Nanobody variants against a Prevotella methyltransferase domain

A tryptophan set in a helix was the most distinctive residue of the site examined here, on the release factor glutamine methyltransferase N-terminal domain-containing protein from Prevotella sp. All structures and binding outcomes below were computed, and none was measured.

Target sequence: MKYETLWHRLTGIYDTDEAKAIVRWMLDVRFGLSLTDIVCGKIDEMSETEQSELEAMMQRLEKAEPVQYVVGIAEFCGRTFHVEPGVLIPRPETGELCRWIVESIAVGTGAGV

Starting nanobody (VHH): DVQLVESGGGLVQAGGSLRVSCAASGRTLSIFAMGWFRQAPGKEREFVAAISFLGGSTYYADSVKGRFTISRDSAKNTVYLQMNSLKPEDTAVYYCAASPSFRKKDWGKTEAVDYWGQGTQVTVSS

This is the structural model for those sequences.
């Protein structure tokens, strides 16, 4: 899989810059791939399991599911959390701060209650 | 839950400038597409400007293009609309809007908005 091939699949739904940003963000958050990793071809070095998961996520994005929901699991400080639609994915900053945020999110997953 | 609070509205003379702000509470704006709509008395709410979730792509209604600039400051959890060369026809209540994403075909549509602010009045005198 190539980064360009991935975001081209979304340009029928999103403008080109948005499609690129969605795929880049998903690769970073879900698979831990930085921009440098992408440029260096690290997508091709992903396991068969990871590549199958990426393909399934791409198919959901092609159905116009927002990327926040497709990821579904917020990753902070090396930890993952399940999030529901309508719940914002917090931005991790540091390990200890992330631990406090994680505890807050777990309590608040019933958004709007 | 997302609450949007606009500020910075006011009275300004034609040809002048004004900046309105939208701050979100409880959640980060960095994962929402954000926009501005406006409503003059007796008229339907109309699209003004939007900024995409990640890519920073901006979109403008033809009536404001070249005069208004939308931007965001993720560190302050705030979206801005800089309005230059204001005209009396820009007089309206300006509403902040948010959604997890706006598809190409959905930007500019009120039906695509998940969260609205309370509005801030902008009045342009001649």
């Amino acid at each position: 899989m190539k980064y360009e091939t991935l975001w081209h699949r979304l340009t029928g739904i999103y403008d080109t810059d948005e499609a690129k940003a969605i795929v880049r963000w998903m690769l970073d958050v879900r698979f831990g791939l930085s921009l440098t990793d992408i440029v260096c071809g690290k997508i091709d070095e992903m396991s068969e399991t990871e590549q199958s998961e990426l393909e399934a996520m791409m198919q959901r994005l092609e159905k116009a599911e927002p990327v926040q929901y497709v990821v579904g699991i917020a990753e902070f400080c090396g930890r993952t959390f399940h999030v529901e639609p309508g719940v914002l994915i917090p931005r991790p900053e540091t390990g200890e701060l992330c631990r406090w945020i994680v505890e807050s999110i777990a309590v608040g997953t019933g958004a709007g209650v | 839950d997302v609450q949007l609070v606009e500020s910075g509205g006011g009275l300004v003379q034609a040809g002048g400038s004004l900046r309105v702000s939208c701050a979100a509470s409880g959640r980060t704006l960095s994962i929402f597409a954000m926009g501005w709509f406006r409503q003059a008395p007796g008229k339907e709410r109309e699209f003004v400007a939007a900024i995409s979730f990640l890519g920073g792509s901006t979109y403008y209604a033809d009536s404001v293009k070249g005069r208004f600039t939308i931007s965001r400051d993720s560190a302050k959890n705030t979206v801005y609309l800089q309005m230059n060369s204001l005209k009396p026809e820009d007089t309206a209540v300006y509403y902040c809007a948010a959604s997890p994403s706006f598809r190409k075909k959905d930007w500019g549509k009120t039906e695509a908005v998940d969260y609205w602010g309370q509005g801030t009045q902008v009045t342009v005198s001649s």

Residues were numbered sequentially along each chain, without an antibody numbering scheme. Each variant was compared with its parent, the best design up to that point, and changes always refer to the binder. The starting nanobody had no reliable position on the target, so no contacts could be assigned to its binding loops, CDR1, CDR2 and CDR3.

R27F+I31V replaced a charged CDR1 arginine with an aromatic ring and shortened a nearby isoleucine. When the pair was introduced into the parent, predicted binding was left essentially unchanged. The variant could not be placed reliably either, and the parent was kept.

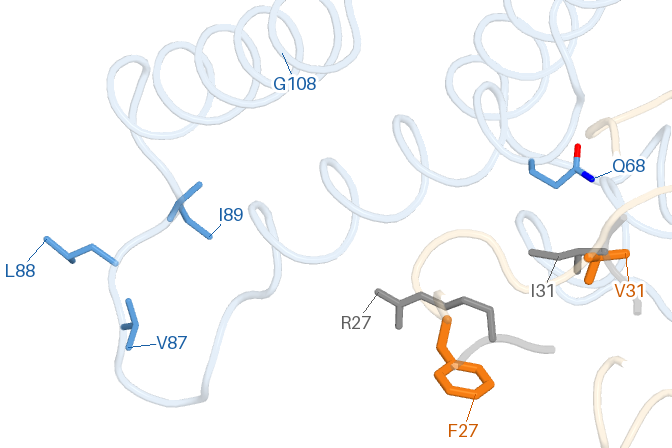
R27F+I31V, with old side chains in gray, new ones in orange and target residues in blue, including Q68, L88 and I89. These views use one predicted model apiece and draw its polar contacts as dashes; the description keeps to bonds found in a majority of the models.

I31W+R103W put tryptophans in place of a CDR1 isoleucine and a CDR3 arginine, neither with known partners. Relative to the parent, the pair seemed to disfavor complex formation in the prediction. The added aromatic surface brought no dependable pose, and the changes were dropped.

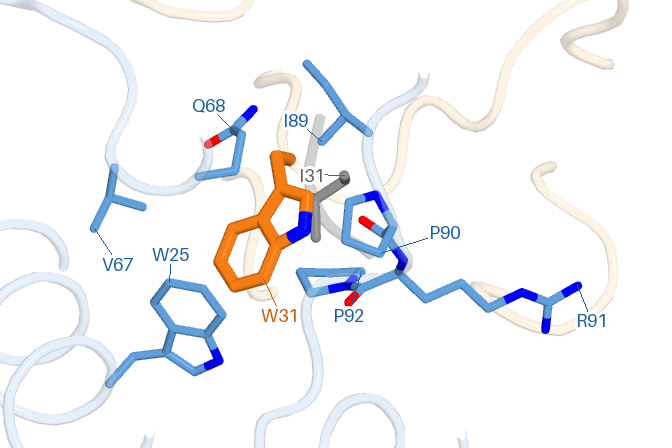
I31W, shown with target residues including W25, V67, Q68 and I89.

L54F+G55N made a CDR2 leucine aromatic and gave the flexible glycine beside it a polar side chain. What this did, basically, was reduce predicted binding. Placement remained uncertain, so no contact could explain the loss.

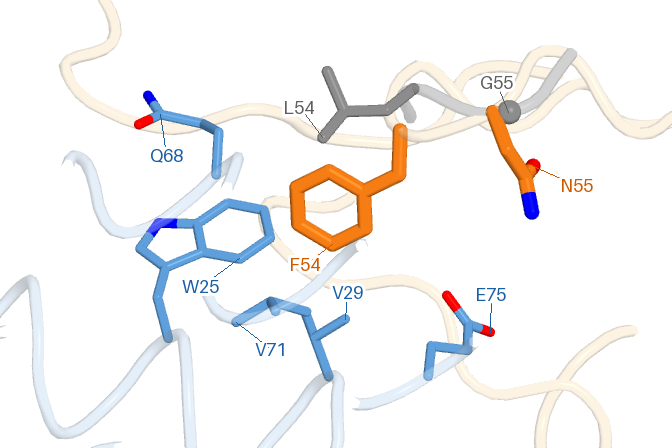
L54F+G55N with target W25, V29 and Q68, the old binder laid onto the new pose.

T28D+I31V added a negative charge to CDR1 and again trimmed isoleucine to valine. When these entered the parent, computed binding held steady, still without a settled pose. Both pairs containing I31V had been about neutral, and neither was carried forward.

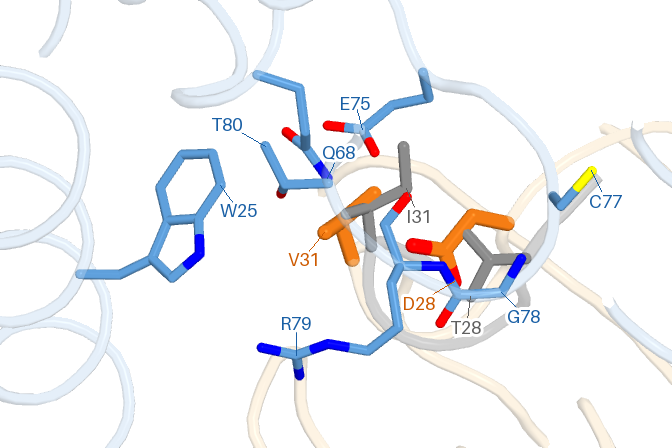
T28D+I31V with target W25, Q68, E75 and R79, the old binder laid onto the new pose.

L54I+S101N moved the branch point of the CDR2 leucine and exchanged a CDR3 hydroxyl for an amide. Modelled binding was left about where it had been. Both changes were chemically mild, which may be why, but there was no trustworthy interface to check. The parent stayed.

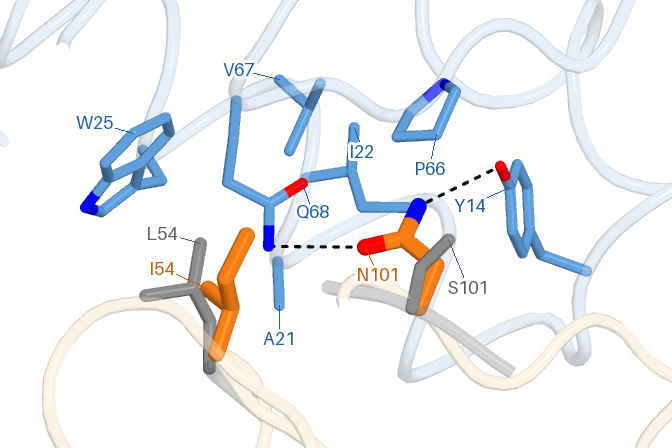
L54I+S101N with target A21, I22, W25 and P66, the old binder superposed on the new pose.

L54A+G55K cut the same leucine back to a methyl group and put a long, positive side chain next to it. Compared with the parent, this appeared to disfavor the modelled complex. With the orientation unresolved, the loss could not be traced to either change.

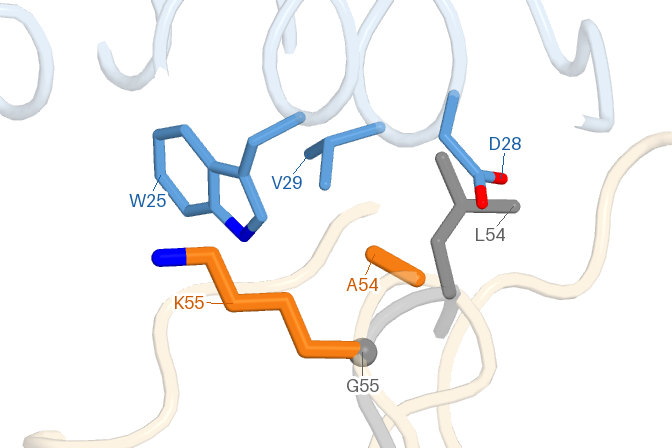
L54A+G55K with target W25, D28 and V29, the old binder superposed on the new pose.

I31Y+Y59N added a tyrosine to CDR1 and replaced one in CDR2 with the smaller asparagine. The net effect was to reduce predicted binding. No credible pose emerged, and the pair was set aside.

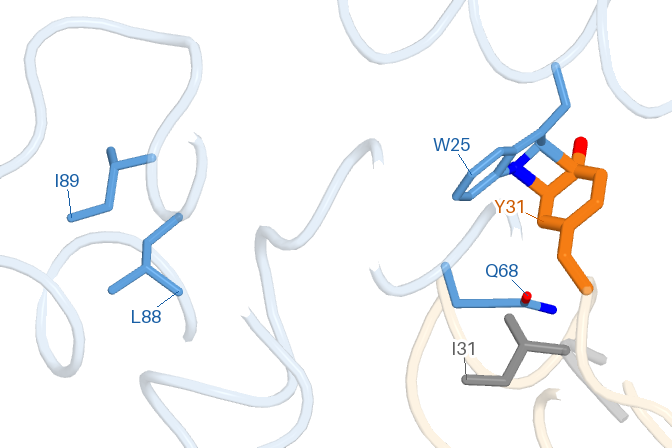
I31Y, shown with target W25, Q68, L88 and I89.

S101I+R103Y made CDR3 more hydrophobic and removed one of its positive charges. When the pair was introduced, predicted binding declined. The binder still lacked a defined position, so the cause remained open.

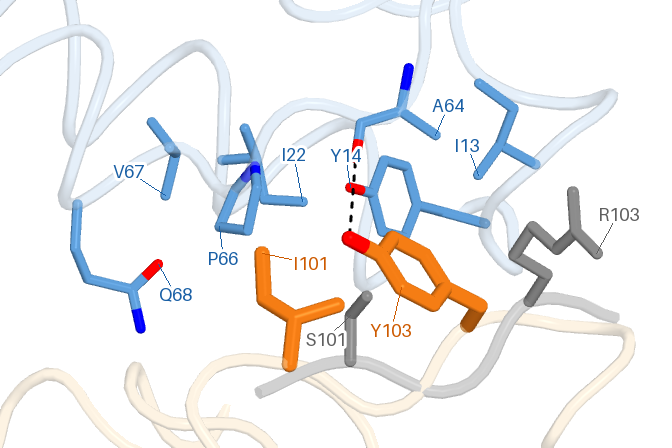
S101I+R103Y, shown with target residues including I13, Y14, P66 and Q68.

S57F+F102L placed a ring at a small polar CDR2 position and took one away from CDR3. Relative to the parent, the changes were predicted to disfavor complex formation. The model was too uncertain to show why.

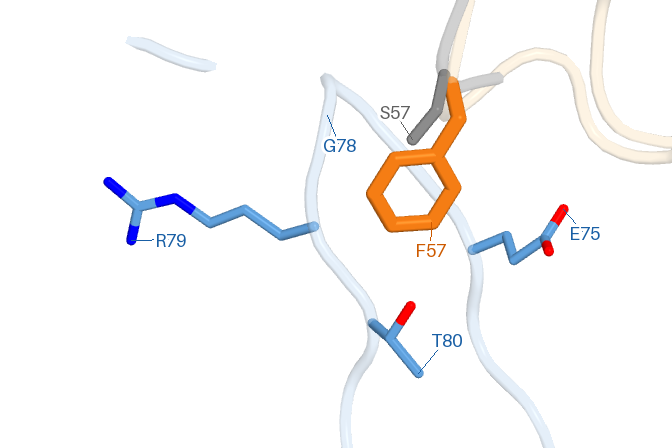
S57F with target E75, G78, R79 and T80, the old binder laid onto the new pose.

R27Y+S57D removed a positive charge from CDR1 and added a negative one to CDR2. What the pair did was lower computed binding. Without a reliable pose, there was no basis for blaming any particular charge interaction.

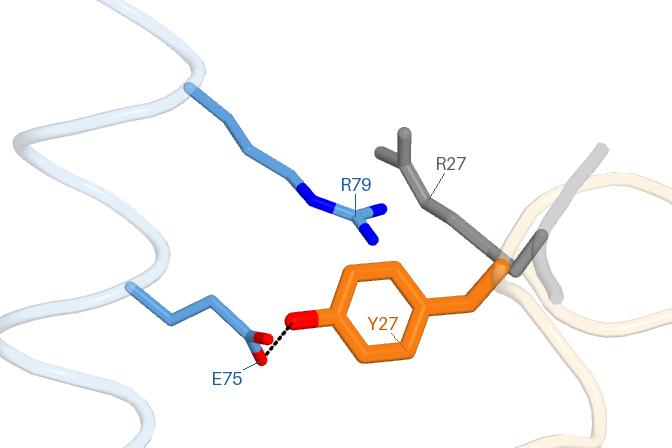
R27Y with target E75 and R79, the old binder laid onto the new pose.

R27K+S30D kept the positive charge at CDR1 position 27 and turned a nearby serine into an acid. With these in place, predicted binding held steady and the orientation stayed unresolved. The starting nanobody remained the parent.

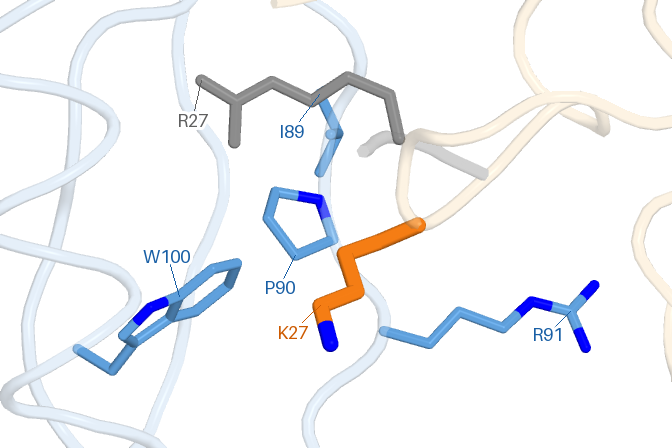
R27K with target I89, P90, R91 and W100, the old binder superposed on the new pose.

G55A+P100L added a methyl group to the CDR2 glycine and replaced a CDR3 proline with leucine. Neither old residue had assignable contacts. When the pair was introduced, predicted binding improved greatly, and the variant became the parent.

The complex now had a well-defined pose. Binder A55 lay against target D17 and E18, while binder L100 rested on target P66 and Y69 and formed a backbone hydrogen bond to Q68. Proline restricts the backbone and lacks an amide hydrogen, so removing it may have allowed that bond. Alanine may also have steadied CDR2 while adding little bulk. Neither change was tested alone, so the credit could not be divided.

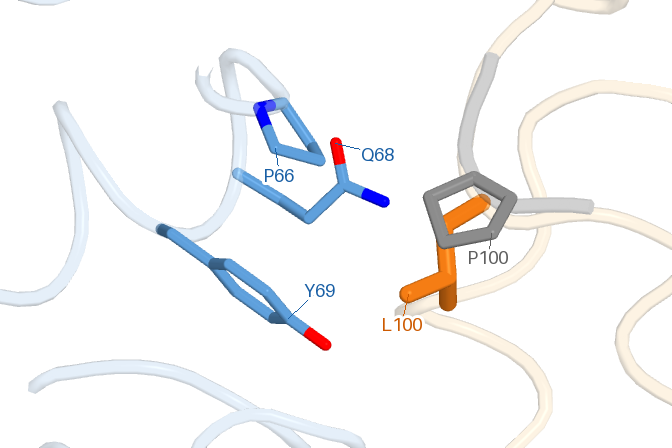
P100L, shown with target P66, Q68 and Y69.

S30I+L100V altered two residues whose backbones each hydrogen-bonded to target Q68, the CDR1 serine and the CDR3 leucine that also covered target P66 and Y69. When these were introduced into the parent, predicted binding was improved, and both were carried forward.

The pose shifted, but both backbone bonds survived. Binder V100 kept target P66 and gave up Y69, and neighboring binder S101 came to rest on P66 too. Binder I30 gained no packing partner. The shorter valine may have let CDR3 settle more closely around the target proline, although an effect of I30 on loop shape was also possible.

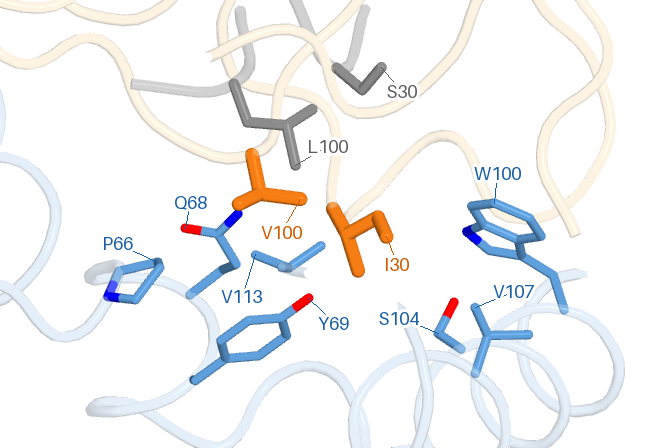
S30I+L100V, shown with target residues including P66, Q68, Y69 and W100.

L54K+D114T put a charge on the CDR2 position that nestled against target A21, I22 and W25, and removed a CDR3 aspartate with no lasting target contact. Relative to the parent, the pair seemed to strongly disfavor the predicted complex.

In the shifted pose, binder K54 retained only W25, and binder F32 lost its own contact with that tryptophan. The three target residues form a nonpolar face on a helix, which probably suited leucine much better than a charged lysine. An indirect cost from D114T could not be excluded, and neither change was kept.

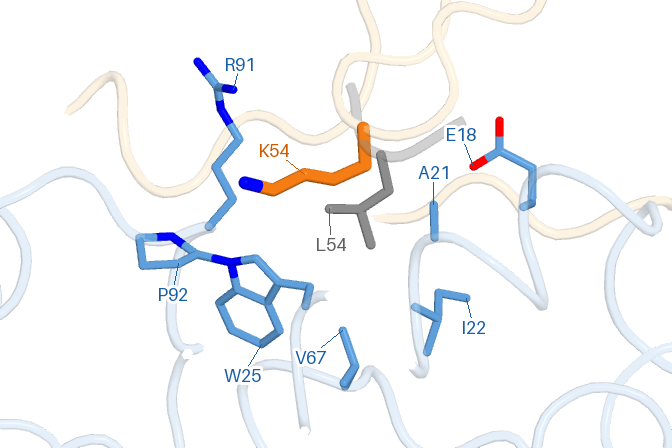
L54K, shown with target residues including E18, A21, I22 and W25.

G26I+R103F changed a CDR1 glycine that had no consistent partner and the CDR3 arginine that lay along target I13 and Y14. What this did, basically, was reduce predicted binding sharply.

Binder I26 reached target L97, but F103 only grazed target Y14 and E18, and binder L54 lost target A21 as the pose moved. The long, flexible arginine may have followed this surface in a way that a rigid ring could not. The earlier variants with tryptophan or tyrosine here had also fared worse, though each likewise carried a second change.

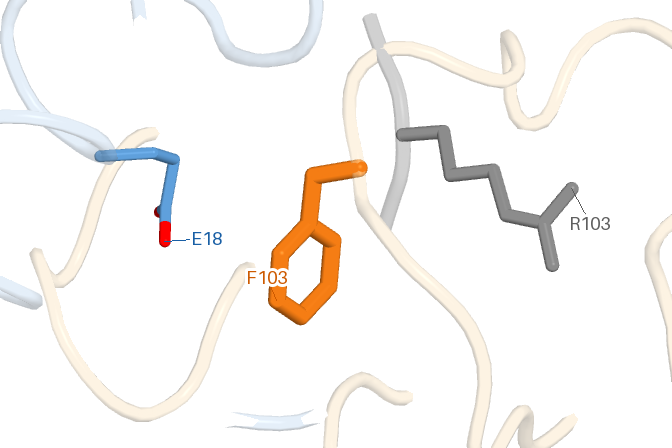
R103F with target E18, the old binder laid onto the new pose.

G26T+L54Y gave that same glycine a small polar side chain and put tyrosine in place of the leucine touching target A21, I22 and W25. When the pair entered the parent, computed binding declined steeply.

Binder Y54 kept target W25 but left A21 and I22 for V67 and Q68. Binder F32, which had covered W25, V67 and Q68, lost all three and moved to target I22. The larger ring appeared to have displaced F32 and disturbed the fit of both loops. Loss of G26, shared with the previous variant, may also have mattered, since glycine permits unusual backbone angles.

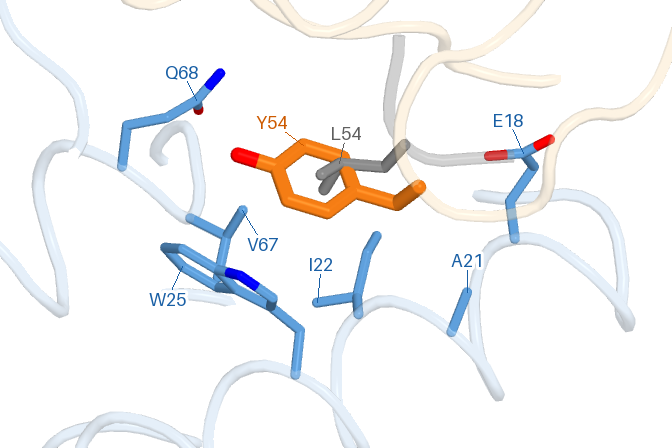
L54Y, shown with target residues including I22, W25, V67 and Q68.

A55N+K104Y enlarged the alanine beside target D17 and E18 and replaced a well-connected CDR3 lysine. That lysine hydrogen-bonded to the backbone of target T11, lay across G12, I13 and Y14, and shared a backbone-to-backbone hydrogen bond with I13. With the pair introduced, predicted binding was greatly weakened, and the parent was retained.

The variant could no longer be placed with confidence. Tyrosine may have been unable to reproduce the lysine's fit against the target backbone, and asparagine may have crowded a spot suited to a methyl group. No new contacts were available to distinguish these explanations.

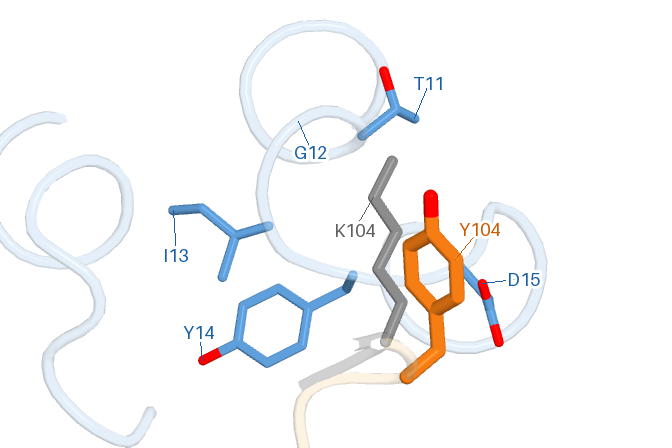
K104Y with target T11, G12, I13, Y14 and D15, the variant laid onto the parent's pose.

S52T+V100K added a methyl group to the CDR2 serine that hydrogen-bonded to target E18, and replaced the valine that touched target P66 and bonded through its backbone to Q68. Relative to the parent, the pair seemed to favor complex formation in the model, and it became the new parent.

Binder T52 kept the bond to E18 and also packed against it, and in the adjusted pose binder S57 gained a hydrogen bond to the same glutamate. Binder K100 preserved the backbone bond to Q68 and traded P66 for packing and a hydrogen bond with target Y69. The gain plausibly came from fuller pairing of the glutamate with hydroxyl groups, from lysine's reach to the tyrosine, or from both.

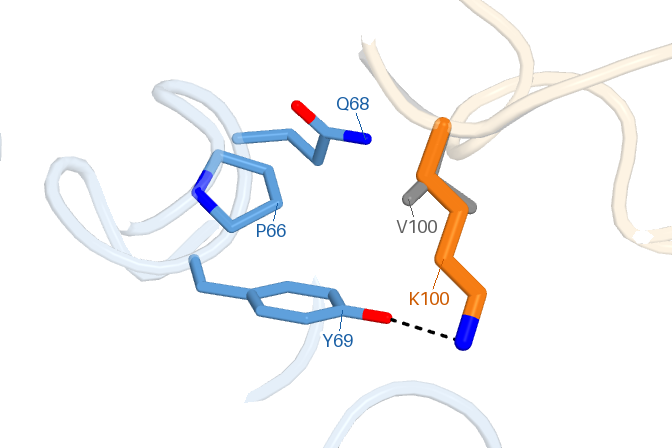
V100K with target P66, Q68 and Y69, the old binder superposed on the new pose.

Y59F+F102W removed the hydroxyl from the CDR2 tyrosine that hydrogen-bonded to target D15, and enlarged a CDR3 ring that only brushed target Y14. What the pair did was reduce predicted binding, so it was not kept.

Binder F59 made only faint contact with D15, and W102 merely skimmed target Y14 and E18. The pose shifted, and the bond from binder S57 to E18 disappeared. The likely cost was the loss of hydrogen bonds to these acidic residues, with little new packing in return, though the changes were not tested separately.

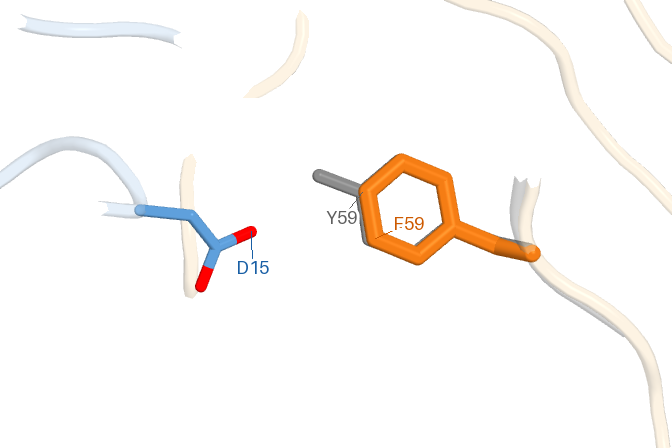
Y59F with target D15, the old binder laid onto the new pose.

The best design overall was the one produced by S52T+V100K, which differed from the start by S30I+S52T+G55A+P100K. It had a confidently modelled interface and was predicted to bind far better than the starting nanobody.

Final sequence: DVQLVESGGGLVQAGGSLRVSCAASGRTLIIFAMGWFRQAPGKEREFVAAITFLAGSTYYADSVKGRFTISRDSAKNTVYLQMNSLKPEDTAVYYCAASKSFRKKDWGKTEAVDYWGQGTQVTVSS

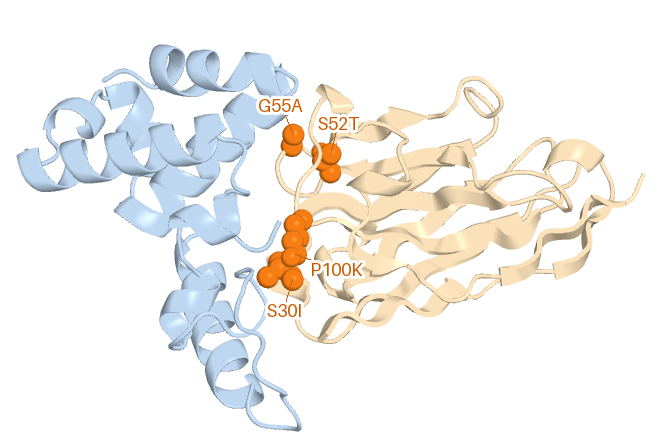
The whole final complex, with the target in pale blue, the binder in pale orange and side chains that differ from the start as orange spheres.

Taken together, the predictions favored a binder that covered target W25 with well-fitted nonpolar side chains: leucine at binder position 54, reaching target A21 and I22, and phenylalanine at 32, reaching V67 and Q68. At the neighboring acidic patch they favored hydroxyl groups, with binder T52 and S57 bonding to target E18 and binder Y59 to target D15, along with a small alanine at 55. Target Q68 was held by the backbones of binder positions 30 and 100. Leucine, valine and lysine at 100 all supported that bond, and lysine also hydrogen-bonded to target Y69 while binder S101 covered target P66. Long, flexible R103 and K104 on the binder engaged the target stretch from T11 to D15.

The predictions disfavored variants with a charge, a ring or a much shorter side chain at binder position 54, larger residues at 55, aromatics at 103 or 104, replacement of G26, or loss of the Y59 hydroxyl. Because every change was made as part of a pair, these preferences remained inferences. In general, the models favored a close nonpolar fit bordered by hydrogen bonds over added aromatic bulk.